# Nanobody interface with a Mesorhizobium DUF559 protein

The target is a DUF559 domain-containing protein from Mesorhizobium sp.

Target sequence: MDLHIYPQHPVGKYRLDFAIPDKRIAIELDGHEYHKTKYQRTNDAKRDRWLYGQGWTVLRFTGTEIHQDLDRCLDEICTLVGVGRLNRPQK

Starting nanobody, numbered sequentially along the chain: QVQLVESGGGLVQAGGSLKVSCAASGRYFALYVLAWFRQAPGKEREFVSGIDPSGRTYYADSVKGRFTISRDNTKNTVSLQMDSLKPEDTAVYYCAAKAFFVQDIDDPEKYDYWGQGTQVTVSS

Backbone model:
């Protein structure tokens, strides 16, 4: 099973770090910034709400999470796309 | 956490073919970039081929057109079909994995998981 993951994917006026368009999943990585300004937080919130209104699910991970808890980040992605789950119910 | 085990290496005559395979254990295989690197005696480890979660393939210039990488996400395997083999292809071949968002597919320092390697020897 192939996952179609595209870097720098455009949706409206935004460019997603990574996207899985078949499932309308956006994956945003904040790896280079540990402190956001109020402006940046507001813009991220507006961006996430707009994407939600367009039918997208946004997973946003901090640089700290990626560095310190990579397995959990990957597990959250797998849960949304339905691959690699340990206890997937078959009903 | 990924464990990688290579198989399929051996001795082959120049012009021949060989397929090496890598079995992966663990969760998240579908989210990894998989790659083959090789190292000949006295040389640095070099990139051979890679394949991302979308199935996009990458090849070093020296093997392009002769080698074919593939992956099977249901069996958690990545394979390298090597055709038209030359003596300079002689090396230990390593399977490696990294998460899909880690850049630089040909940089061995970016790969977190490595197999033990399998020897490929091409005689003239």

All structures and effects on binding here come from computational prediction, not measurement.

## The CDR loops and the target's helix

The first variant gives the binder alanine in place of Leu31, lysine in place of Tyr32, phenylalanine in place of Ser54 and tyrosine in place of Phe100, and its predicted affinity falls. In the starting design, Leu31 and Tyr32 rest on target Leu74, Ser54 hydrogen-bonds to the target backbone, and Phe100 sits among target Ile5, Phe18, Ile27 and Ile77. The variant has no reliable pose, so no single edit can be blamed.

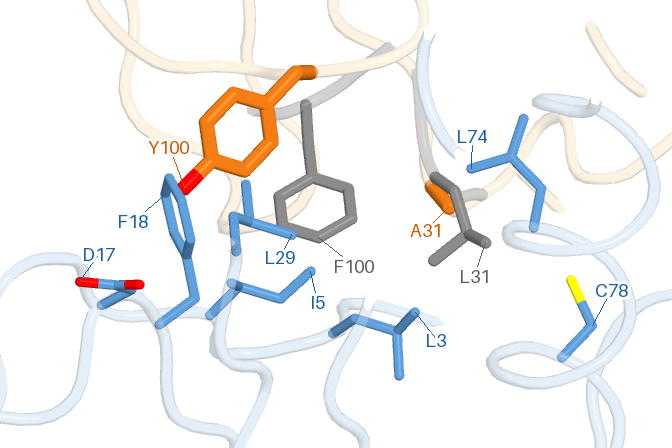
Tyr100 and Ala31 overlaid on the earlier pose near target Ile5, Phe18 and Leu74, with old side chains gray, new ones orange and target residues blue. Each close-up shows one of several predicted models, with close polar atoms joined by dashes; some don't hold up in repeat predictions, and the text doesn't count them.

The variant with leucine in place of Tyr28, lysine in place of Pro53, leucine in place of Phe100 and methionine in place of Phe101 is predicted to bind less strongly than the incumbent, still the starting design. Its placement is uncertain. It gives up three aromatic rings that contact the target and puts a charge where Pro53 meets target Ile5; any of these could cost it.

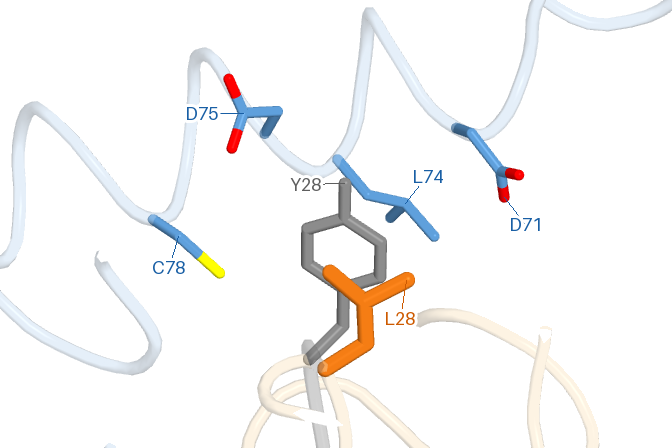
Leu28 overlaid on the earlier pose near target Asp71, Leu74 and Cys78.

When you put leucine in place of Phe100 and methionine in place of Tyr113, predicted affinity falls. No dependable pose emerges. Tyr113 has no lasting target contact, so suspicion falls on leucine fitting the hydrophobic site less well than the ring, though Tyr113 could support the loop.

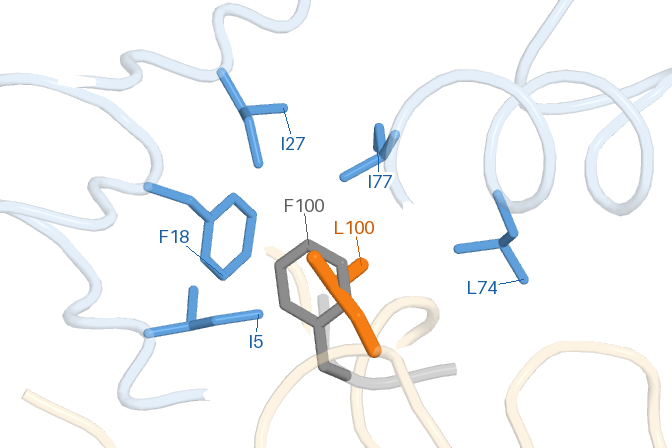
Leu100 among target Ile5, Phe18, Ile27, Leu74 and Ile77.

Glutamate in place of Tyr32 is the next edit, and modelled affinity drops. The tyrosine lies against target Leu74, while the variant cannot be placed with confidence. A carboxylate is plausibly a poor neighbour for that nonpolar surface.

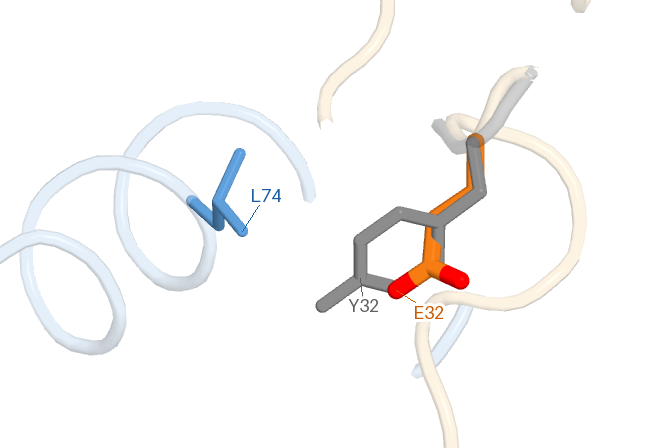
Glu32 overlaid on the earlier pose beside target Leu74.

The variant with tryptophan in place of Leu31, glycine in place of Tyr32, tyrosine in place of Ser54 and tyrosine in place of Phe100 is expected to bind less strongly. Its pose is unresolved. Tryptophan may crowd target Leu74, Ile77 and Cys78, which Leu31 contacts, and Tyr100 brings a hydroxyl into an oily site, but these effects are not separated.

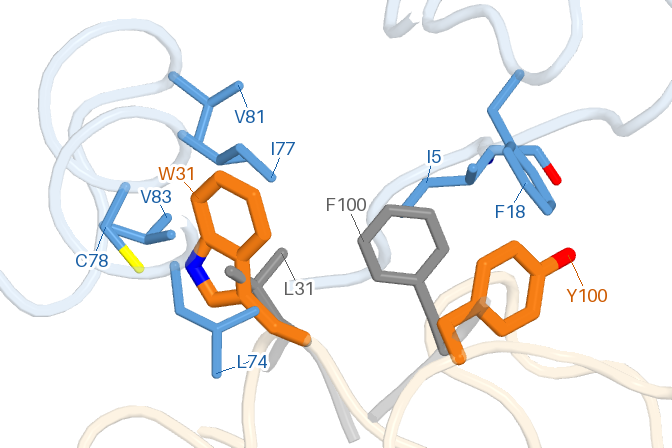
Trp31 and Tyr100 overlaid on the earlier pose near target Phe18, Ile77 and Cys78.

With valine in place of Arg27, tryptophan in place of Tyr28, valine in place of Ser54 and arginine in place of Tyr113, computed affinity falls. Tyr28 lies along the target helix and hydrogen-bonds to the backbone of Asp71, and Ser54 bonds to the backbone of target Leu3 and Ile5. Both new residues lack the hydroxyl, but without a trustworthy pose the cause stays open.

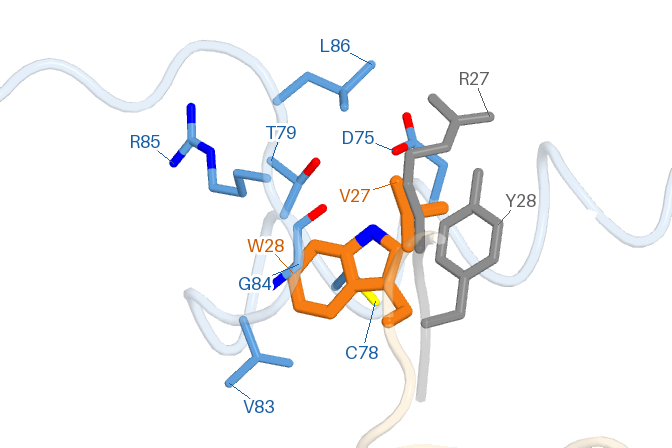
Trp28 and Val27 overlaid on the earlier pose near target Asp75, Cys78 and Arg85.

## The target's N-terminal segment

The binder next takes phenylalanine in place of Pro53, and its predicted affinity declines. Proline fits against target Ile5, whereas the variant finds no convincing pose. A large ring may not fit where the two backbones approach closely.

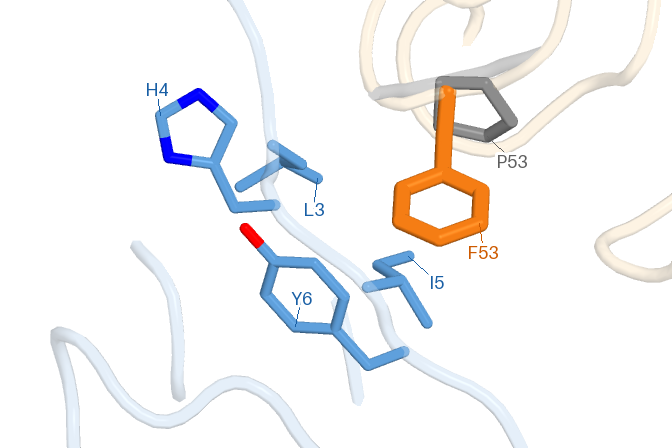
Phe53 overlaid on the earlier pose beside target Leu3 through Tyr6.

The variant with phenylalanine in place of Ala30 and aspartate in place of Glu109 is predicted to bind more strongly. Ala30 only grazes target Leu3 and Val83, while Phe30 nestles against Leu3, Cys78 and Val81. The pose shifts: binder Ser54 gains a backbone-to-backbone hydrogen bond with target Ile5, and Phe101 loses contact with target Leu74. Position 109 has no steady contact either way, so filling a hydrophobic gap is the likelier explanation. This becomes the incumbent.

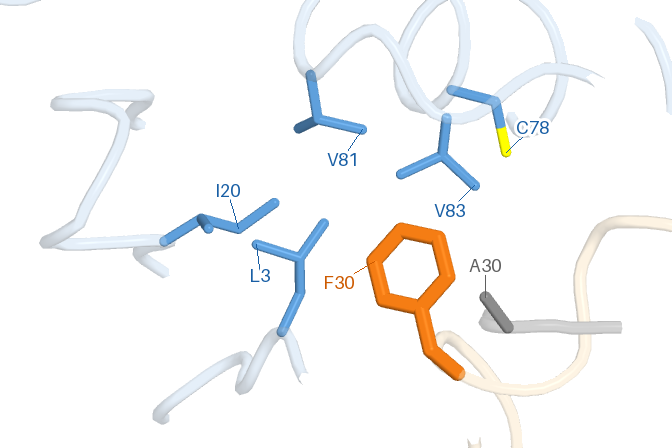
Phe30 beside target Leu3, Cys78, Val81 and Val83.

When you add threonine in place of Pro53 and glycine in place of Ser54, predicted affinity rises. Thr53 keeps proline's contact with target Ile5 and adds hydrogen bonds to its backbone, as suits a residue with an amide NH and a hydroxyl. Gly54 retains the backbone bond to Ile5 but gives up serine's contact with target Tyr6. Closer backbone pairing may explain the gain, and both edits carry forward.

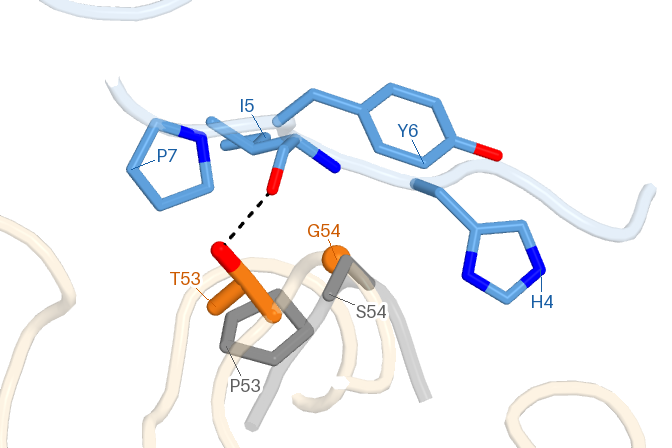
Thr53 and Gly54 alongside target His4 through Pro7.

## CDR3 and its neighbouring loops

Tyrosine in place of Val102 modifies CDR3, and modelled affinity rises. Valine has no steady partner, but the longer aromatic side chain reaches target Ile66. Binder Phe101 also picks up target Cys73, and Gln103 picks up target Phe18, suggesting a better-seated loop. Tyr102 joins the incumbent.

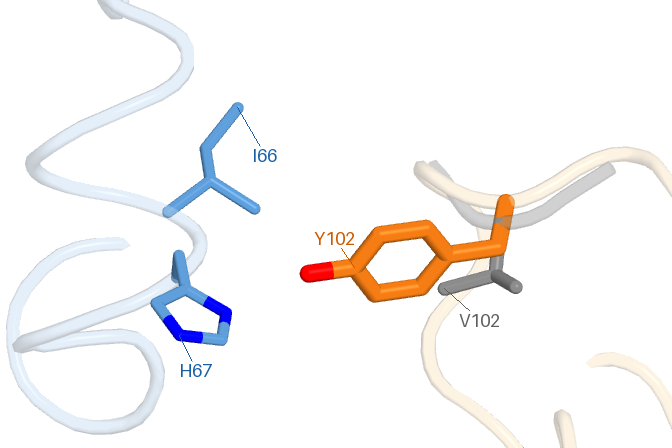
Tyr102 beside target Ile66 and His67.

The variant with glutamate in place of Arg27, methionine in place of Leu31, leucine in place of Tyr32 and lysine in place of Gly54 is expected to bind far less strongly. No reliable pose remains. In the incumbent, Arg27 forms salt bridges with target Asp71 and Asp75, Leu31 contacts target Ile5, Leu74 and Cys78, and Gly54 pairs with the target backbone. Any could be disturbed.

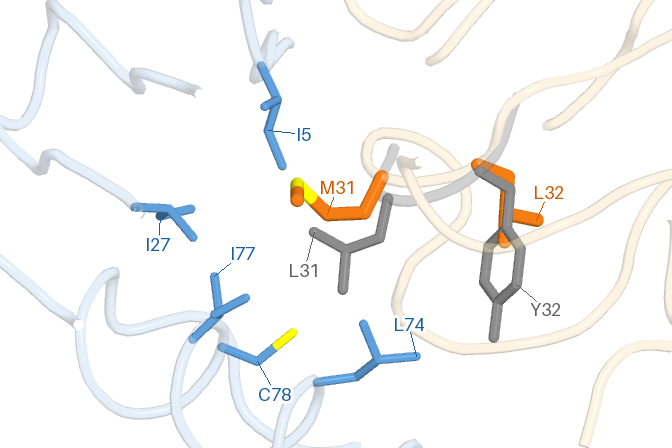
Met31 and Leu32 overlaid on the earlier pose near target Ile5, Leu74 and Cys78.

Put leucine in place of Tyr32 and threonine in place of Phe101, and predicted affinity falls steeply. The pose again becomes uncertain. Phe101 sits among target Leu29, Phe61, Ile66, Leu70 and Cys73, a pocket that small, polar threonine would fill poorly. Tyr32 now only brushes target Leu74, but every variant replacing it fares worse, so it may contribute too.

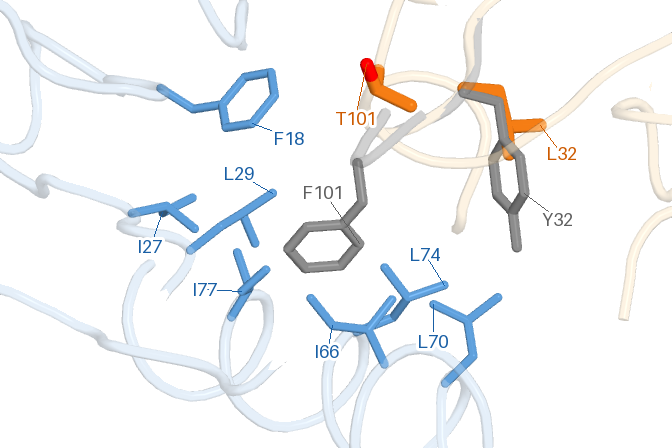
Thr101 and Leu32 overlaid on the earlier pose near target Leu29, Ile66 and Leu74.

With serine in place of Arg56, computed affinity holds about steady. Neither side chain keeps in contact with the target, which fits the lack of effect. The incumbent retains Arg56.

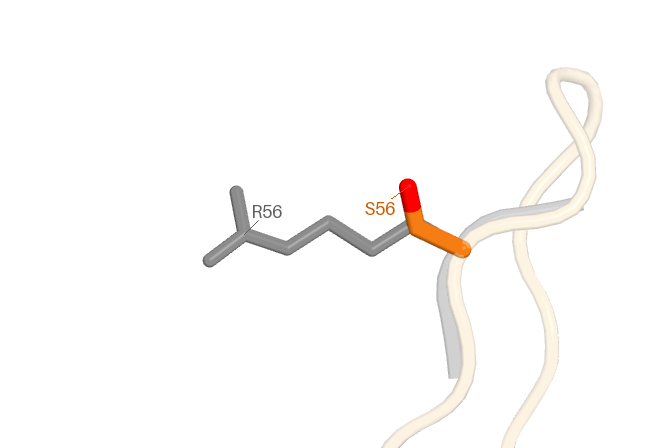
Ser56, with no target residue close enough to draw.

The variant with tryptophan in place of Phe100 is predicted to bind far less strongly. Tryptophan touches the same target residues: Ile5, Phe18, Ile27, Leu74 and Ile77. Elsewhere, binder Tyr28 and Leu31 gain helix contacts, but Phe30 loses target Ile5 and Cys78, and Thr53 loses its backbone-to-backbone bond with Ile5. The larger ring seems to push neighbouring loops out of position.

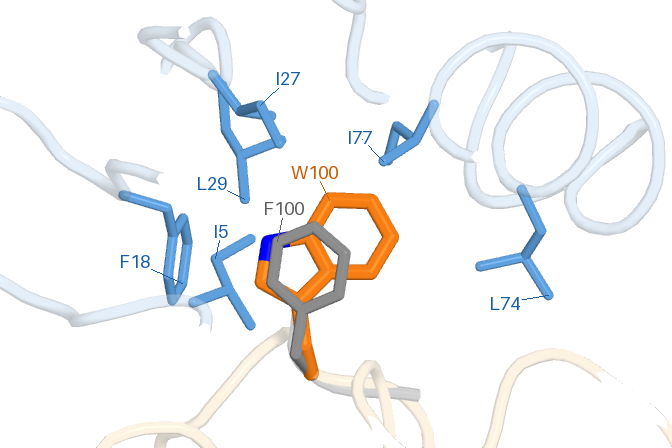
Trp100 among target Ile5, Phe18, Ile27, Leu74 and Ile77.

## The charged rim

When you put in glutamate in place of Arg27, threonine in place of Tyr28, arginine in place of Gln103 and arginine in place of Asp112, predicted affinity rises. Arg27 pairs with target Asp71 and Asp75 but lies near the like charge of target Arg85. Glu27 instead touches target Gly84 and forms a salt bridge with Arg88, while binder Arg112 takes over the pairing with Asp71. Thr28 and Arg103 make lighter contact than their predecessors.

Better charge matching is a plausible reason, though no edit is isolated. Glu27 also appears in an earlier, much poorer variant, so its company matters. All four edits enter the incumbent.

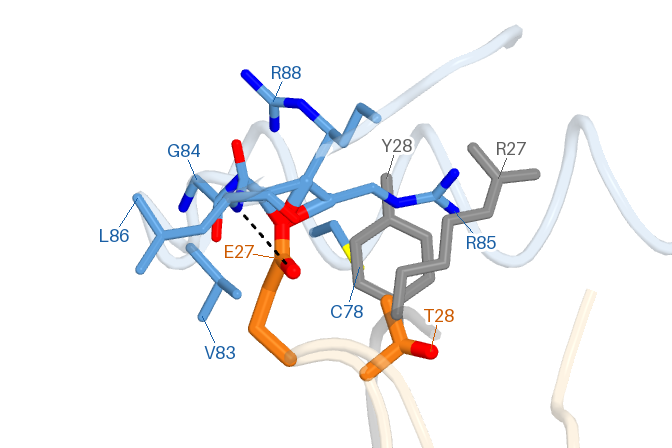
Glu27 and Thr28 near target Cys78, Gly84, Arg85 and Arg88, with the old binder overlaid on the new pose.

The binder then takes leucine in place of Tyr102 and serine in place of Arg112, and modelled affinity stays about level. The contact with target Ile66 and the salt bridge to target Asp71 both disappear, while binder Phe101 regains target Cys73. The contacts do not fully explain this tolerance, which suggests neither lost interaction is essential here. The incumbent stands.

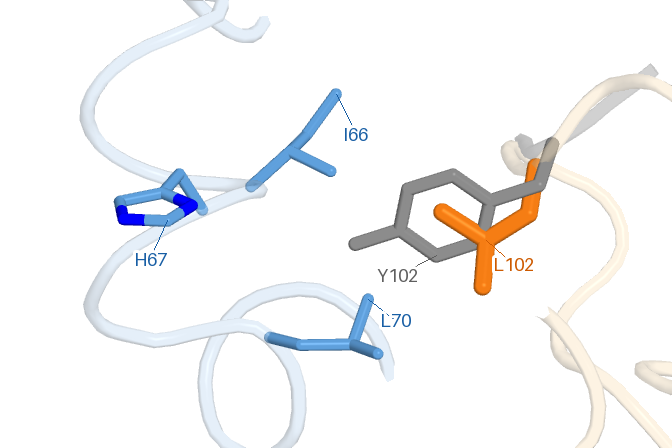
Leu102 near target Ile66, His67 and Leu70.

## The whole interface

The best design carries Glu27, Thr28, Phe30, Thr53, Gly54, Tyr102, Arg103, Asp109 and Arg112. It is predicted to bind far more strongly than the start, with a confidently modelled interface.

Final sequence: QVQLVESGGGLVQAGGSLKVSCAASGETFFLYVLAWFRQAPGKEREFVSGIDTGGRTYYADSVKGRFTISRDNTKNTVSLQMDSLKPEDTAVYYCAAKAFFYRDIDDPDKYRYWGQGTQVTVSS

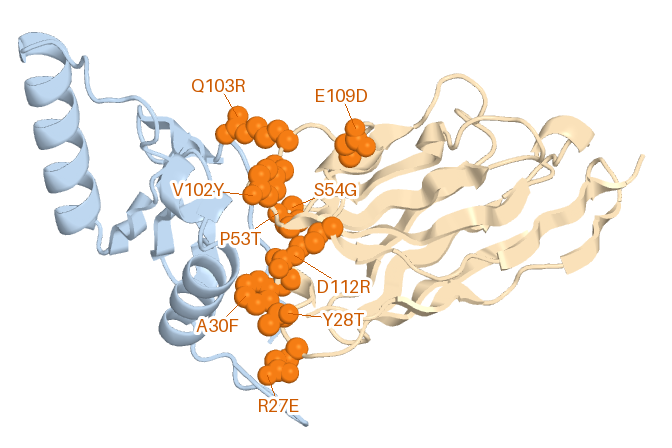
The final complex, with the target pale blue, the binder pale orange and side chains that differ from the start as orange spheres.

The predictions favor a hydrophobic core built on binder Phe100 and Phe101. Phe100 fits among target Ile5, Phe18, Ile27, Leu74 and Ile77, and Phe101 reaches target Leu29, Phe61, Ile66 and Leu70. Binder Phe30 extends this core toward target Leu3 and Cys78, with Leu31 on target Leu74. Small residues at binder positions 53 and 54, threonine and glycine, suit hydrogen bonding to the backbone of target Ile5.

At the edges, the predictions favor binder Glu27 facing target Arg88. Binder Tyr102 on target Ile66 and Arg112 at target Asp71 also fit, though they can be replaced together at little predicted cost.

The clearest things to avoid are tryptophan at binder position 100, phenylalanine at 53 and glutamate at 32. Other replacements of Leu31, Tyr32, Phe100 or Phe101, and residues larger than serine at 54, also look unfavorable, but that evidence comes only from combined edits.